# Mutating a minibinder against an N-acetyltransferase domain-containing protein

The target was an N-acetyltransferase domain-containing protein.

Target sequence: MRDHWGAEEMVAAGRLFYPAENPAFLAEQDGQVIGVVTYEFHADECEITSINSHYAASGIGTALIERVAAEARAHGCRRVWLITTNDNLNALRFYQKRGFRLAALYPGAVDESRTIKLQIPLVGENGIPLHDEIRLELALDPVEAVKDA

Starting binder sequence: HIPTEEERKEIIKRRMSLLRFQASFYRQYDSPEAKELIKKIEELLKVLERELKGEVTEEEAKEAKKLAKKRLKEFVEFYRRTGFNNGNGQLNQ

Structure prediction before any mutation:
């Protein structure tokens, strides 16, 4: 049973906003942007490059992810992926509940990034020391490819 | 169908709303970088307000669209550095 009121009212979440260099989908309510997902295609893969919403626990993130997955399938992608960090427990929960699986761990990748971007803090969310990147993947069903043949 | 004046205004309003969304995200950070990005957004919003009223040239409208694309690229860059640490509030479902 679905309990997300916002998700049903988020019919407009499929509006394509397409800057030349960064494809995006917007979630809109009463003419206002309340969530954004940005993505990029890399050969047969789709990377989620950012995702944000104004309202926690509203289903906006789910609708945005579903819209990107649909776009990636239509493009012929085999998977959708993203990078998060070791401290981002909410992202880990959010994506895994939606069928993403842990695909890779990059120990120290944030530490390396910090050497270039000194603003990256040493301690992340919930007081967790920030060190590592984690790749999450959603496999896309090849059924769409067979239908196109 | 040829876009109406109402449709033109809707496009501009959507662009402005996306900029306000980005600024709201930046306000969560107390840093010189975040403050500078907010300033750039506020400057562009003033131009878009004039565009909504039909008070800009065609060249100014073209530049405003270009800048809006640039602001979104900057948002993604900032998100990649900080969204791993502070952006999870935007994903709290």
């Amino acid at each position: 049973m679905r309990d997300h009121w916002g998700a049903e009212e988020m019919v407009a979440a499929g509006r394509l906003f397409y800057p030349a260099e960064n494809p995006a989908f917007l979630a809109e309510q009463d003419g206002q942007v309340i969530g954004v997902v940005t993505y990029e295609f890399h050969a047969d893969e789709c990377e989620i490059t950012s995702i944000n919403s104004h309202y926690a626990a509203s289903g906006i993130g789910t609708a945005l992810i579903e819209r990107v997955a649909a776009e990636a399938r239509a493009h012929g992608c085999r998977r959708v992926w993203l990078i998060t960090t070791n401290d981002n427990l909410n992202a880990l929960r959010f994506y895994q509940k939606r069928g993403f699986r842990l695909a890779a761990l990059y120990p120290g990748a944030v530490d390396e990034s910090r050497t270039i971007k000194l603003q990256i803090p040493l301690v992340g969310e919930n007081g967790i020391p920030l060190h590592d990147e984690i790749r999450l993947e959603l496999a896309l069903d090849p059924v769409e490819a067979v239908k196109d043949a | 169908h040829i876009p109406t004046e109402e449709e033109r205004k809707e496009i501009i309003k959507r662009r402005m709303s996306l900029l306000r969304f980005q600024a709201s995200f930046y306000r969560q950070y107390d840093s010189p970088e975040a403050k500078e990005l907010i300033k750039k957004i506020e400057e562009l919003l003033k131009v878009l307000e004039r565009e909504l009223k039909g008070e800009v040239t065609e060249e100014e409208a073209k530049e405003a669209k270009k800048l809006a694309k640039k602001r979104l690229k900057e948002f993604v860059e900032f998100y990649r550095r900080t969204g791993f640490n502070n952006g999870n509030g935007q994903l709290n479902q």

All structures and binding effects here are model predictions, and experiments might show something different.

## 1. Position 80

The first trial changed the binder's arginine 80 to tyrosine. In helix 3, Arg80 formed a salt bridge with target Glu47 and rested against Thr49. Predicted affinity fell, and the starting design remained the template. No reliable binding pose emerged, possibly because a neutral ring cannot replace the charge pairing.

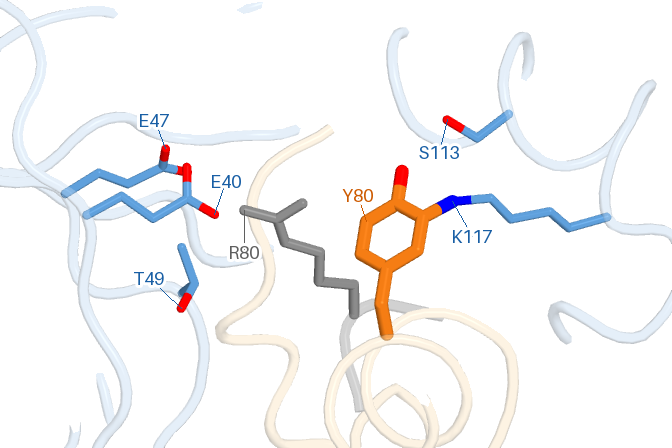
Arginine 80 to tyrosine near target Glu47 and Thr49, with the old side chain gray, the new one orange and target residues blue. Throughout, dashed lines are the polar contacts of just the one model drawn; the text goes by what most predictions agree on, which may be fewer bonds.

## 2. Position 81

Next door, arginine 81 was mutated to tryptophan. The arginine lay against target Lys117. Predicted affinity rose, making this the new template. The binder shifted, and Trp81 touched target Ser113, Lys117 and Ile120. The broad ring probably covered more surface while removing a positive charge from beside the lysine.

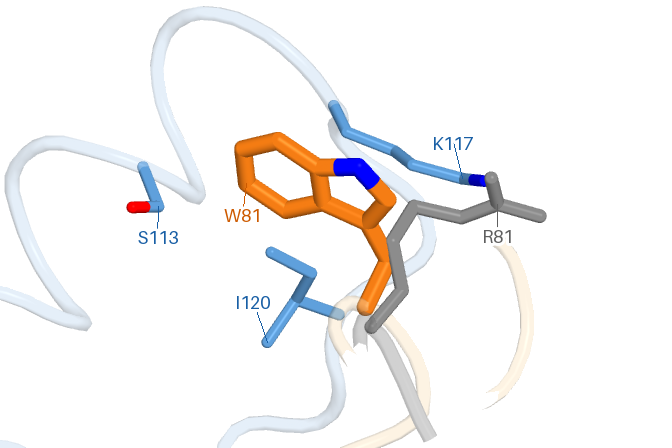
Arginine 81 to tryptophan, with target Ser113, Lys117 and Ile120.

## 3. Position 21

In helix 1, phenylalanine 21 became tyrosine. Phe21 packed against target Val33 through Val36 and Asn52 through His54. The mutation lowered predicted affinity and was dropped. In a shifted pose, Tyr21 hydrogen-bonded to target Asn52 but otherwise retained only Val33 and Val36, suggesting that the hydroxyl disturbed a close fit.

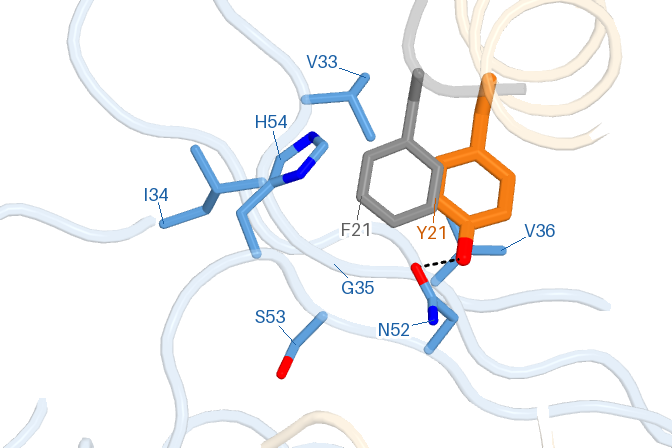
Phenylalanine 21 to tyrosine, with target Val33 through Val36 and Asn52 through His54.

## 4. Position 88

This trial took the binder's asparagine 88 to phenylalanine. The loop residue only grazed target Ser53 and Tyr55. Predicted affinity held about level, so the template stayed. Phe88 reached target Thr84 and Ala91 in an altered pose, but binder Gln90 left target Ala56, and gains may have offset losses.

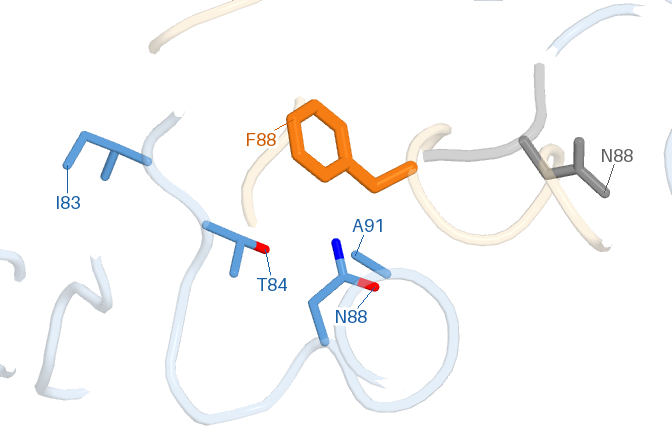
Asparagine 88 to phenylalanine near target Thr84 and Ala91, with the old binder overlaid on the new pose.

## 5. Position 33

In helix 2, glutamate 33 was changed to lysine. Glu33 had a salt bridge with target Lys117. A fall in predicted affinity left the template as it was. The binder moved, and Lys33 found no lasting partner. The charge reversal probably turned attraction into repulsion.

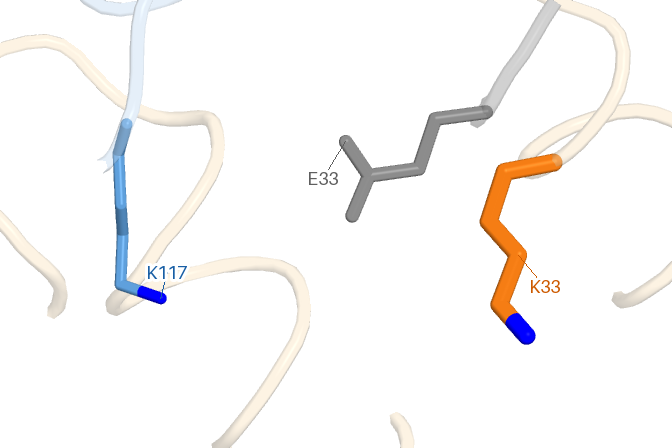
Glutamate 33 to lysine, with target Lys117.

## 6. Position 76

The mutation here was valine 76 to histidine. From helix 3, the valine touched target Thr38 and Thr49. Predicted affinity fell sharply, and valine was kept. The complex could not be modelled with confidence; a larger, polar ring may not fit against these strand residues.

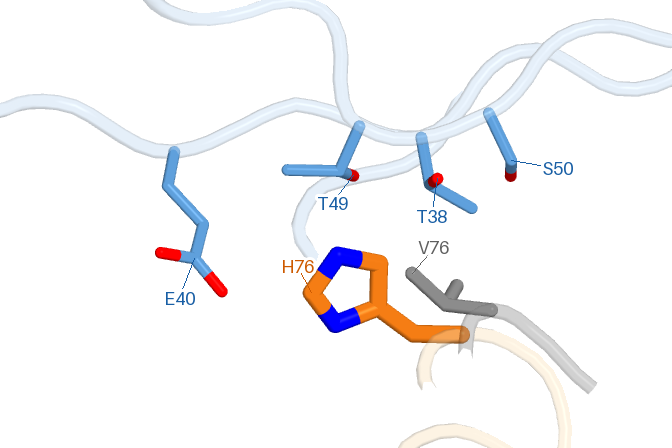
Valine 76 to histidine, near target Thr38 and Thr49.

## 7. Position 14

Helix 1 received the mutation arginine 14 to tryptophan. Arg14 formed a salt bridge with target Glu28. Predicted affinity declined, and the template was retained. Trp14 lay against target Phe17, Asn22, Ala24 and Leu26, but the pose shifted and binder Ser17 lost its hydrogen bond to target Val33. The new packing apparently could not repay the lost polar interactions.

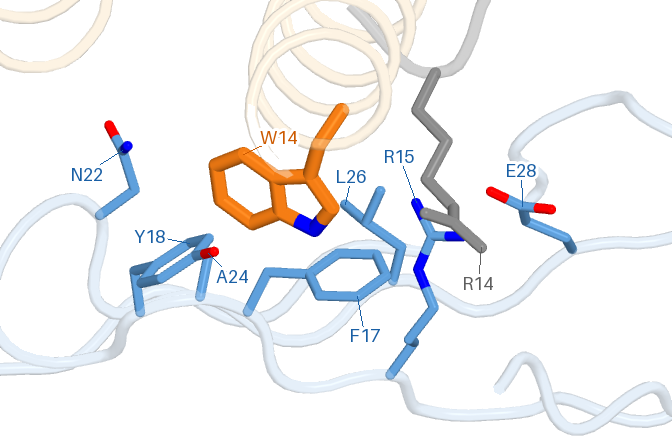
Arginine 14 to tryptophan, with target Phe17, Asn22, Ala24, Leu26 and Glu28.

## 8. Position 82

In helix 3, threonine 82 became phenylalanine. The threonine had no consistent contact with the target. Predicted affinity went up, and Phe82 joined Trp81 in the template. The ring met target Lys117, Gln119 and Ile120, probably burying surface that the shorter threonine could not reach.

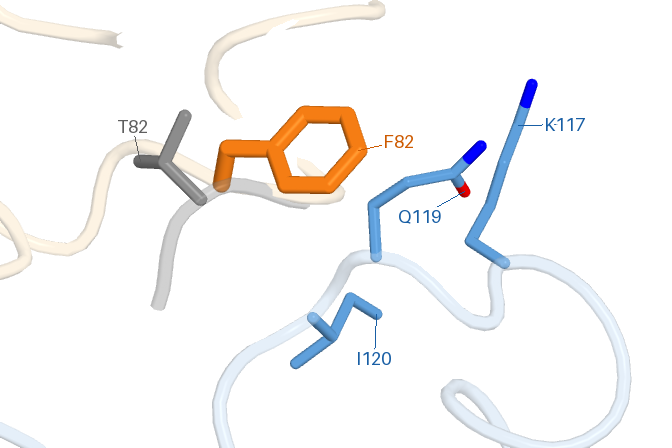
Threonine 82 to phenylalanine, with target Lys117, Gln119 and Ile120.

## 9. Position 21

This trial changed phenylalanine 21 to threonine. The ring still spanned target Val33 through Val36 and Asn52 through His54. A steep fall in predicted affinity ruled the mutation out. No dependable pose was found. Together with the tyrosine trial, this suggested a site needing a large side chain without a polar tip.

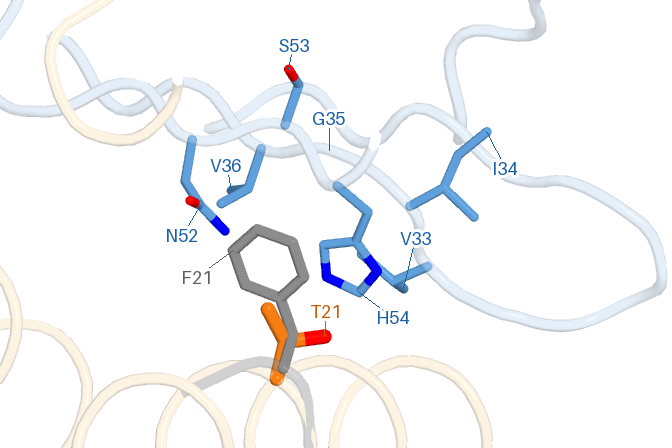
Phenylalanine 21 to threonine, with target Val33 through Val36 and Asn52 through His54.

## 10. Position 84

Late in helix 3, phenylalanine 84 was mutated to threonine. Phe84 touched target Thr85, and its backbone hydrogen-bonded to target Asn88. Predicted affinity barely moved, and the template kept phenylalanine. Thr84 lost the packing but preserved the hydrogen bond, so the backbone may have mattered more than the ring.

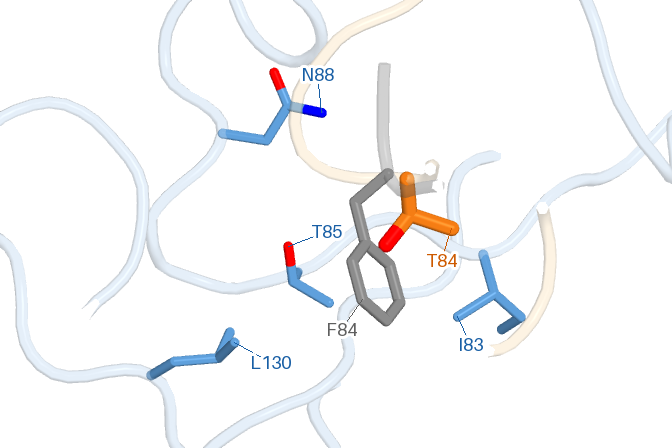
Phenylalanine 84 to threonine, with target Thr85 and Asn88.

## 11. Position 76

Next came valine 76 to serine. In this template, Val76 rested on target Thr38. Predicted affinity dropped, so valine stayed. The pose changed, and Ser76 only brushed target Thr38, Thr49 and Ser50. Since both smaller and larger polar residues fared worse, a compact nonpolar group seemed to suit this spot.

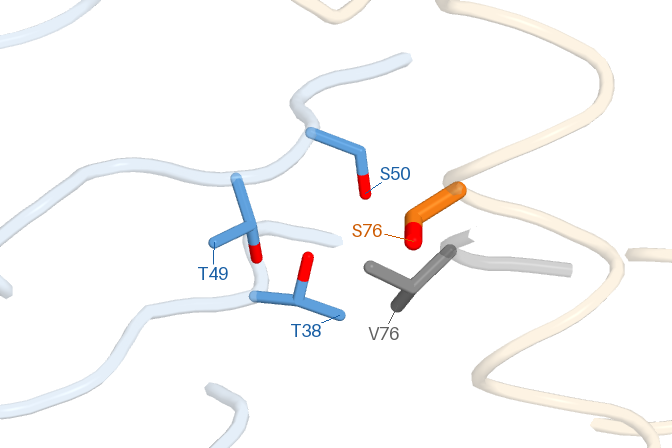
Valine 76 to serine, with target Thr38, Thr49 and Ser50.

## 12. Position 75

In helix 3, phenylalanine 75 became tyrosine. Phe75 made only faint contact with target Ser50 and Asn52. Predicted affinity rose, and the mutation entered the template. Tyr75 hydrogen-bonded to target Asn52, while binder Gln90 gained contact with target Ser53 and His54. Unlike position 21, this loosely packed site probably had room for a hydroxyl.

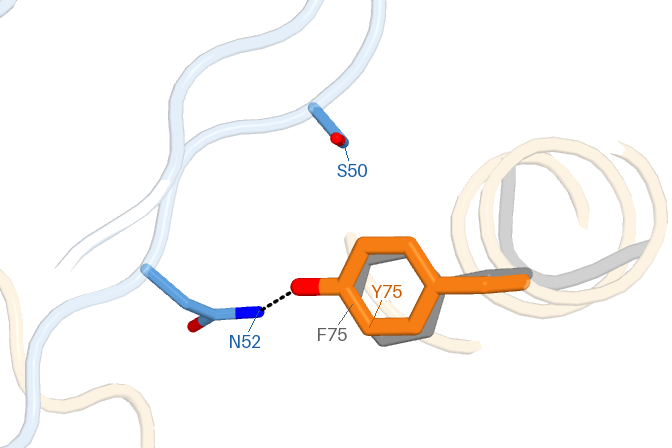
Phenylalanine 75 to tyrosine, with target Ser50 and Asn52.

## 13. Position 17

In helix 1, serine 17 was changed to glutamine. Ser17 touched target Val33 and hydrogen-bonded to its backbone and to Gln32. Predicted affinity fell, and serine was retained. Gln17 still touched Val33 but bonded to the target's Gly31 backbone instead, while binder Leu18 lost Val33. The longer side chain probably overshot serine's partners.

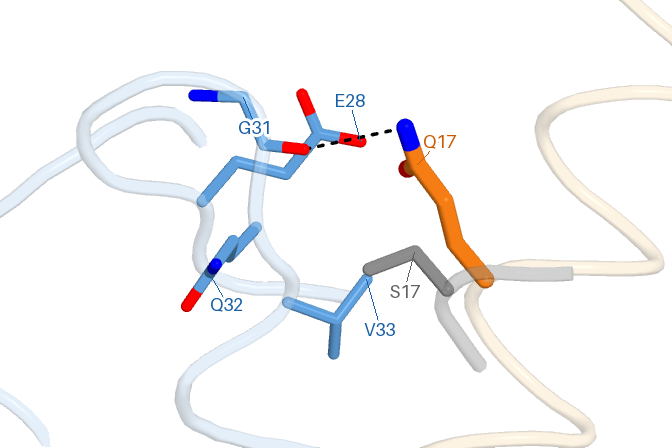
Serine 17 to glutamine, with target Gly31, Gln32 and Val33.

## 14. Position 14

This trial took arginine 14 to lysine. Arg14 now packed against target Leu26 and Glu28, keeping its salt bridge to the latter. Predicted affinity was essentially unchanged, and the template stood. Lys14 preserved the bridge and touched target Phe17, though it approached the positive Arg15. Alongside the tryptophan result, this pointed to charge as the useful feature.

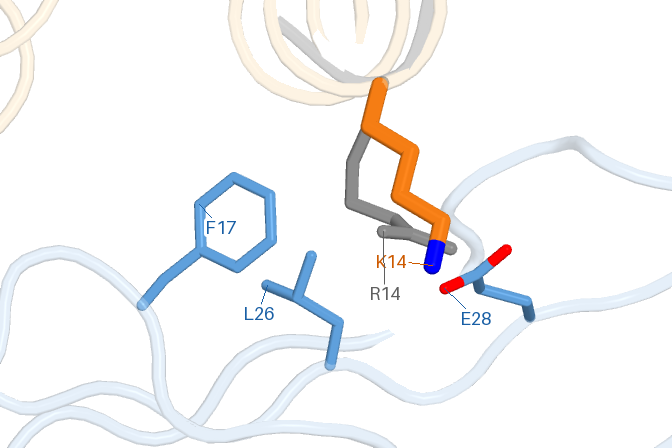
Arginine 14 to lysine, with target Phe17, Leu26 and Glu28.

## 15. Position 90

In the binder's terminal loop, glutamine 90 became glutamate. Gln90 lay against target Ser53 and His54, with a backbone hydrogen bond to Ser53. The mutation made little difference to predicted affinity and was not adopted. Glu90 kept only the hydrogen bond, suggesting that the packing contributed little.

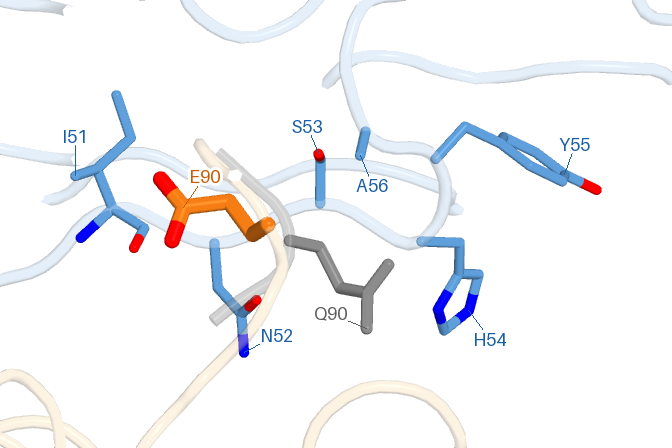
Glutamine 90 to glutamate, with target Ser53 and His54.

## 16. Position 69

In helix 3, lysine 69 was mutated to tryptophan. Lys69 rested against target Tyr18 and Glu21. Predicted affinity plunged, leaving the template unchanged. Trp69 touched target Phe17, Glu21 and Asn22, but the binder shifted and its Ser17 lost both hydrogen bonds. The bulky ring may have levered helix 1 out of position.

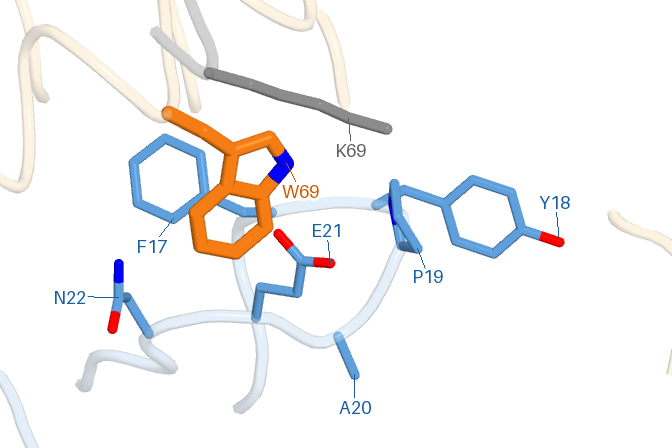
Lysine 69 to tryptophan, with target Phe17, Tyr18, Glu21 and Asn22.

## 17. Position 69

The mutation lysine 69 to threonine replaced the same side chain, which touched target Tyr18 and Glu21. Predicted affinity stayed about the same, and lysine was kept. Thr69 retained only Glu21. Since the charge appeared dispensable, tryptophan's penalty more likely came from its size.

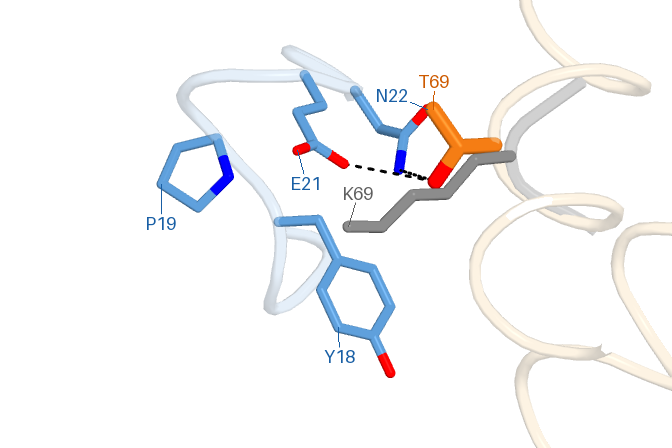
Lysine 69 to threonine, with target Tyr18 and Glu21.

## The best design

The template from trial 12 was best overall, carrying arginine 81 to tryptophan, threonine 82 to phenylalanine and phenylalanine 75 to tyrosine. Its predicted affinity was far above the starting design's, and its interface was modelled with confidence.

Final binder sequence: HIPTEEERKEIIKRRMSLLRFQASFYRQYDSPEAKELIKKIEELLKVLERELKGEVTEEEAKEAKKLAKKRLKEYVEFYRWFGFNNGNGQLNQ

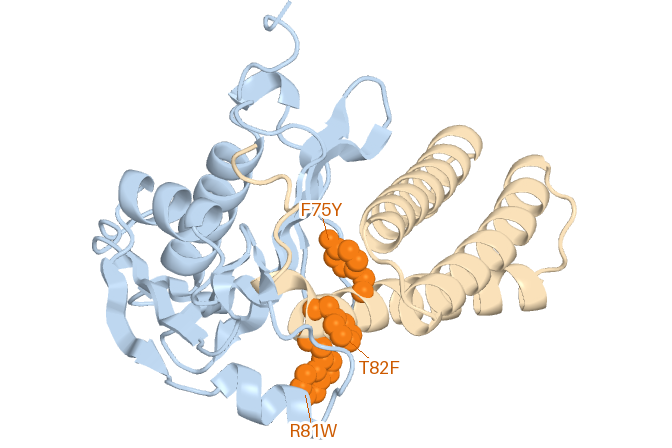
The whole final complex, with the target pale blue, the binder pale orange and the mutated side chains as orange spheres.

## What the predictions favored

Against the target's strands, the predictions favored closely fitted binder residues: phenylalanine at 21, a compact nonpolar valine at 76 and a short hydrogen-bonding serine at 17. Gains came where contact had been sparse, with large aromatics at 81 and 82 covering the target's Ser113 to Ile120 stretch and tyrosine at 75 reaching target Asn52.

Complementary charge was preferred at binder position 14, with arginine or lysine facing target Glu28. Glu33 and Arg80 also seemed worth keeping, although their earlier salt bridges were not among the final modelled contacts. Binder positions 84, 88 and 90 tolerated the mutations tried.

The changes to avoid were polar replacements at 21 and 76, a longer side chain at 17, charge reversal at 33, aromatics in place of Arg14 or Arg80, and a bulky ring at 69.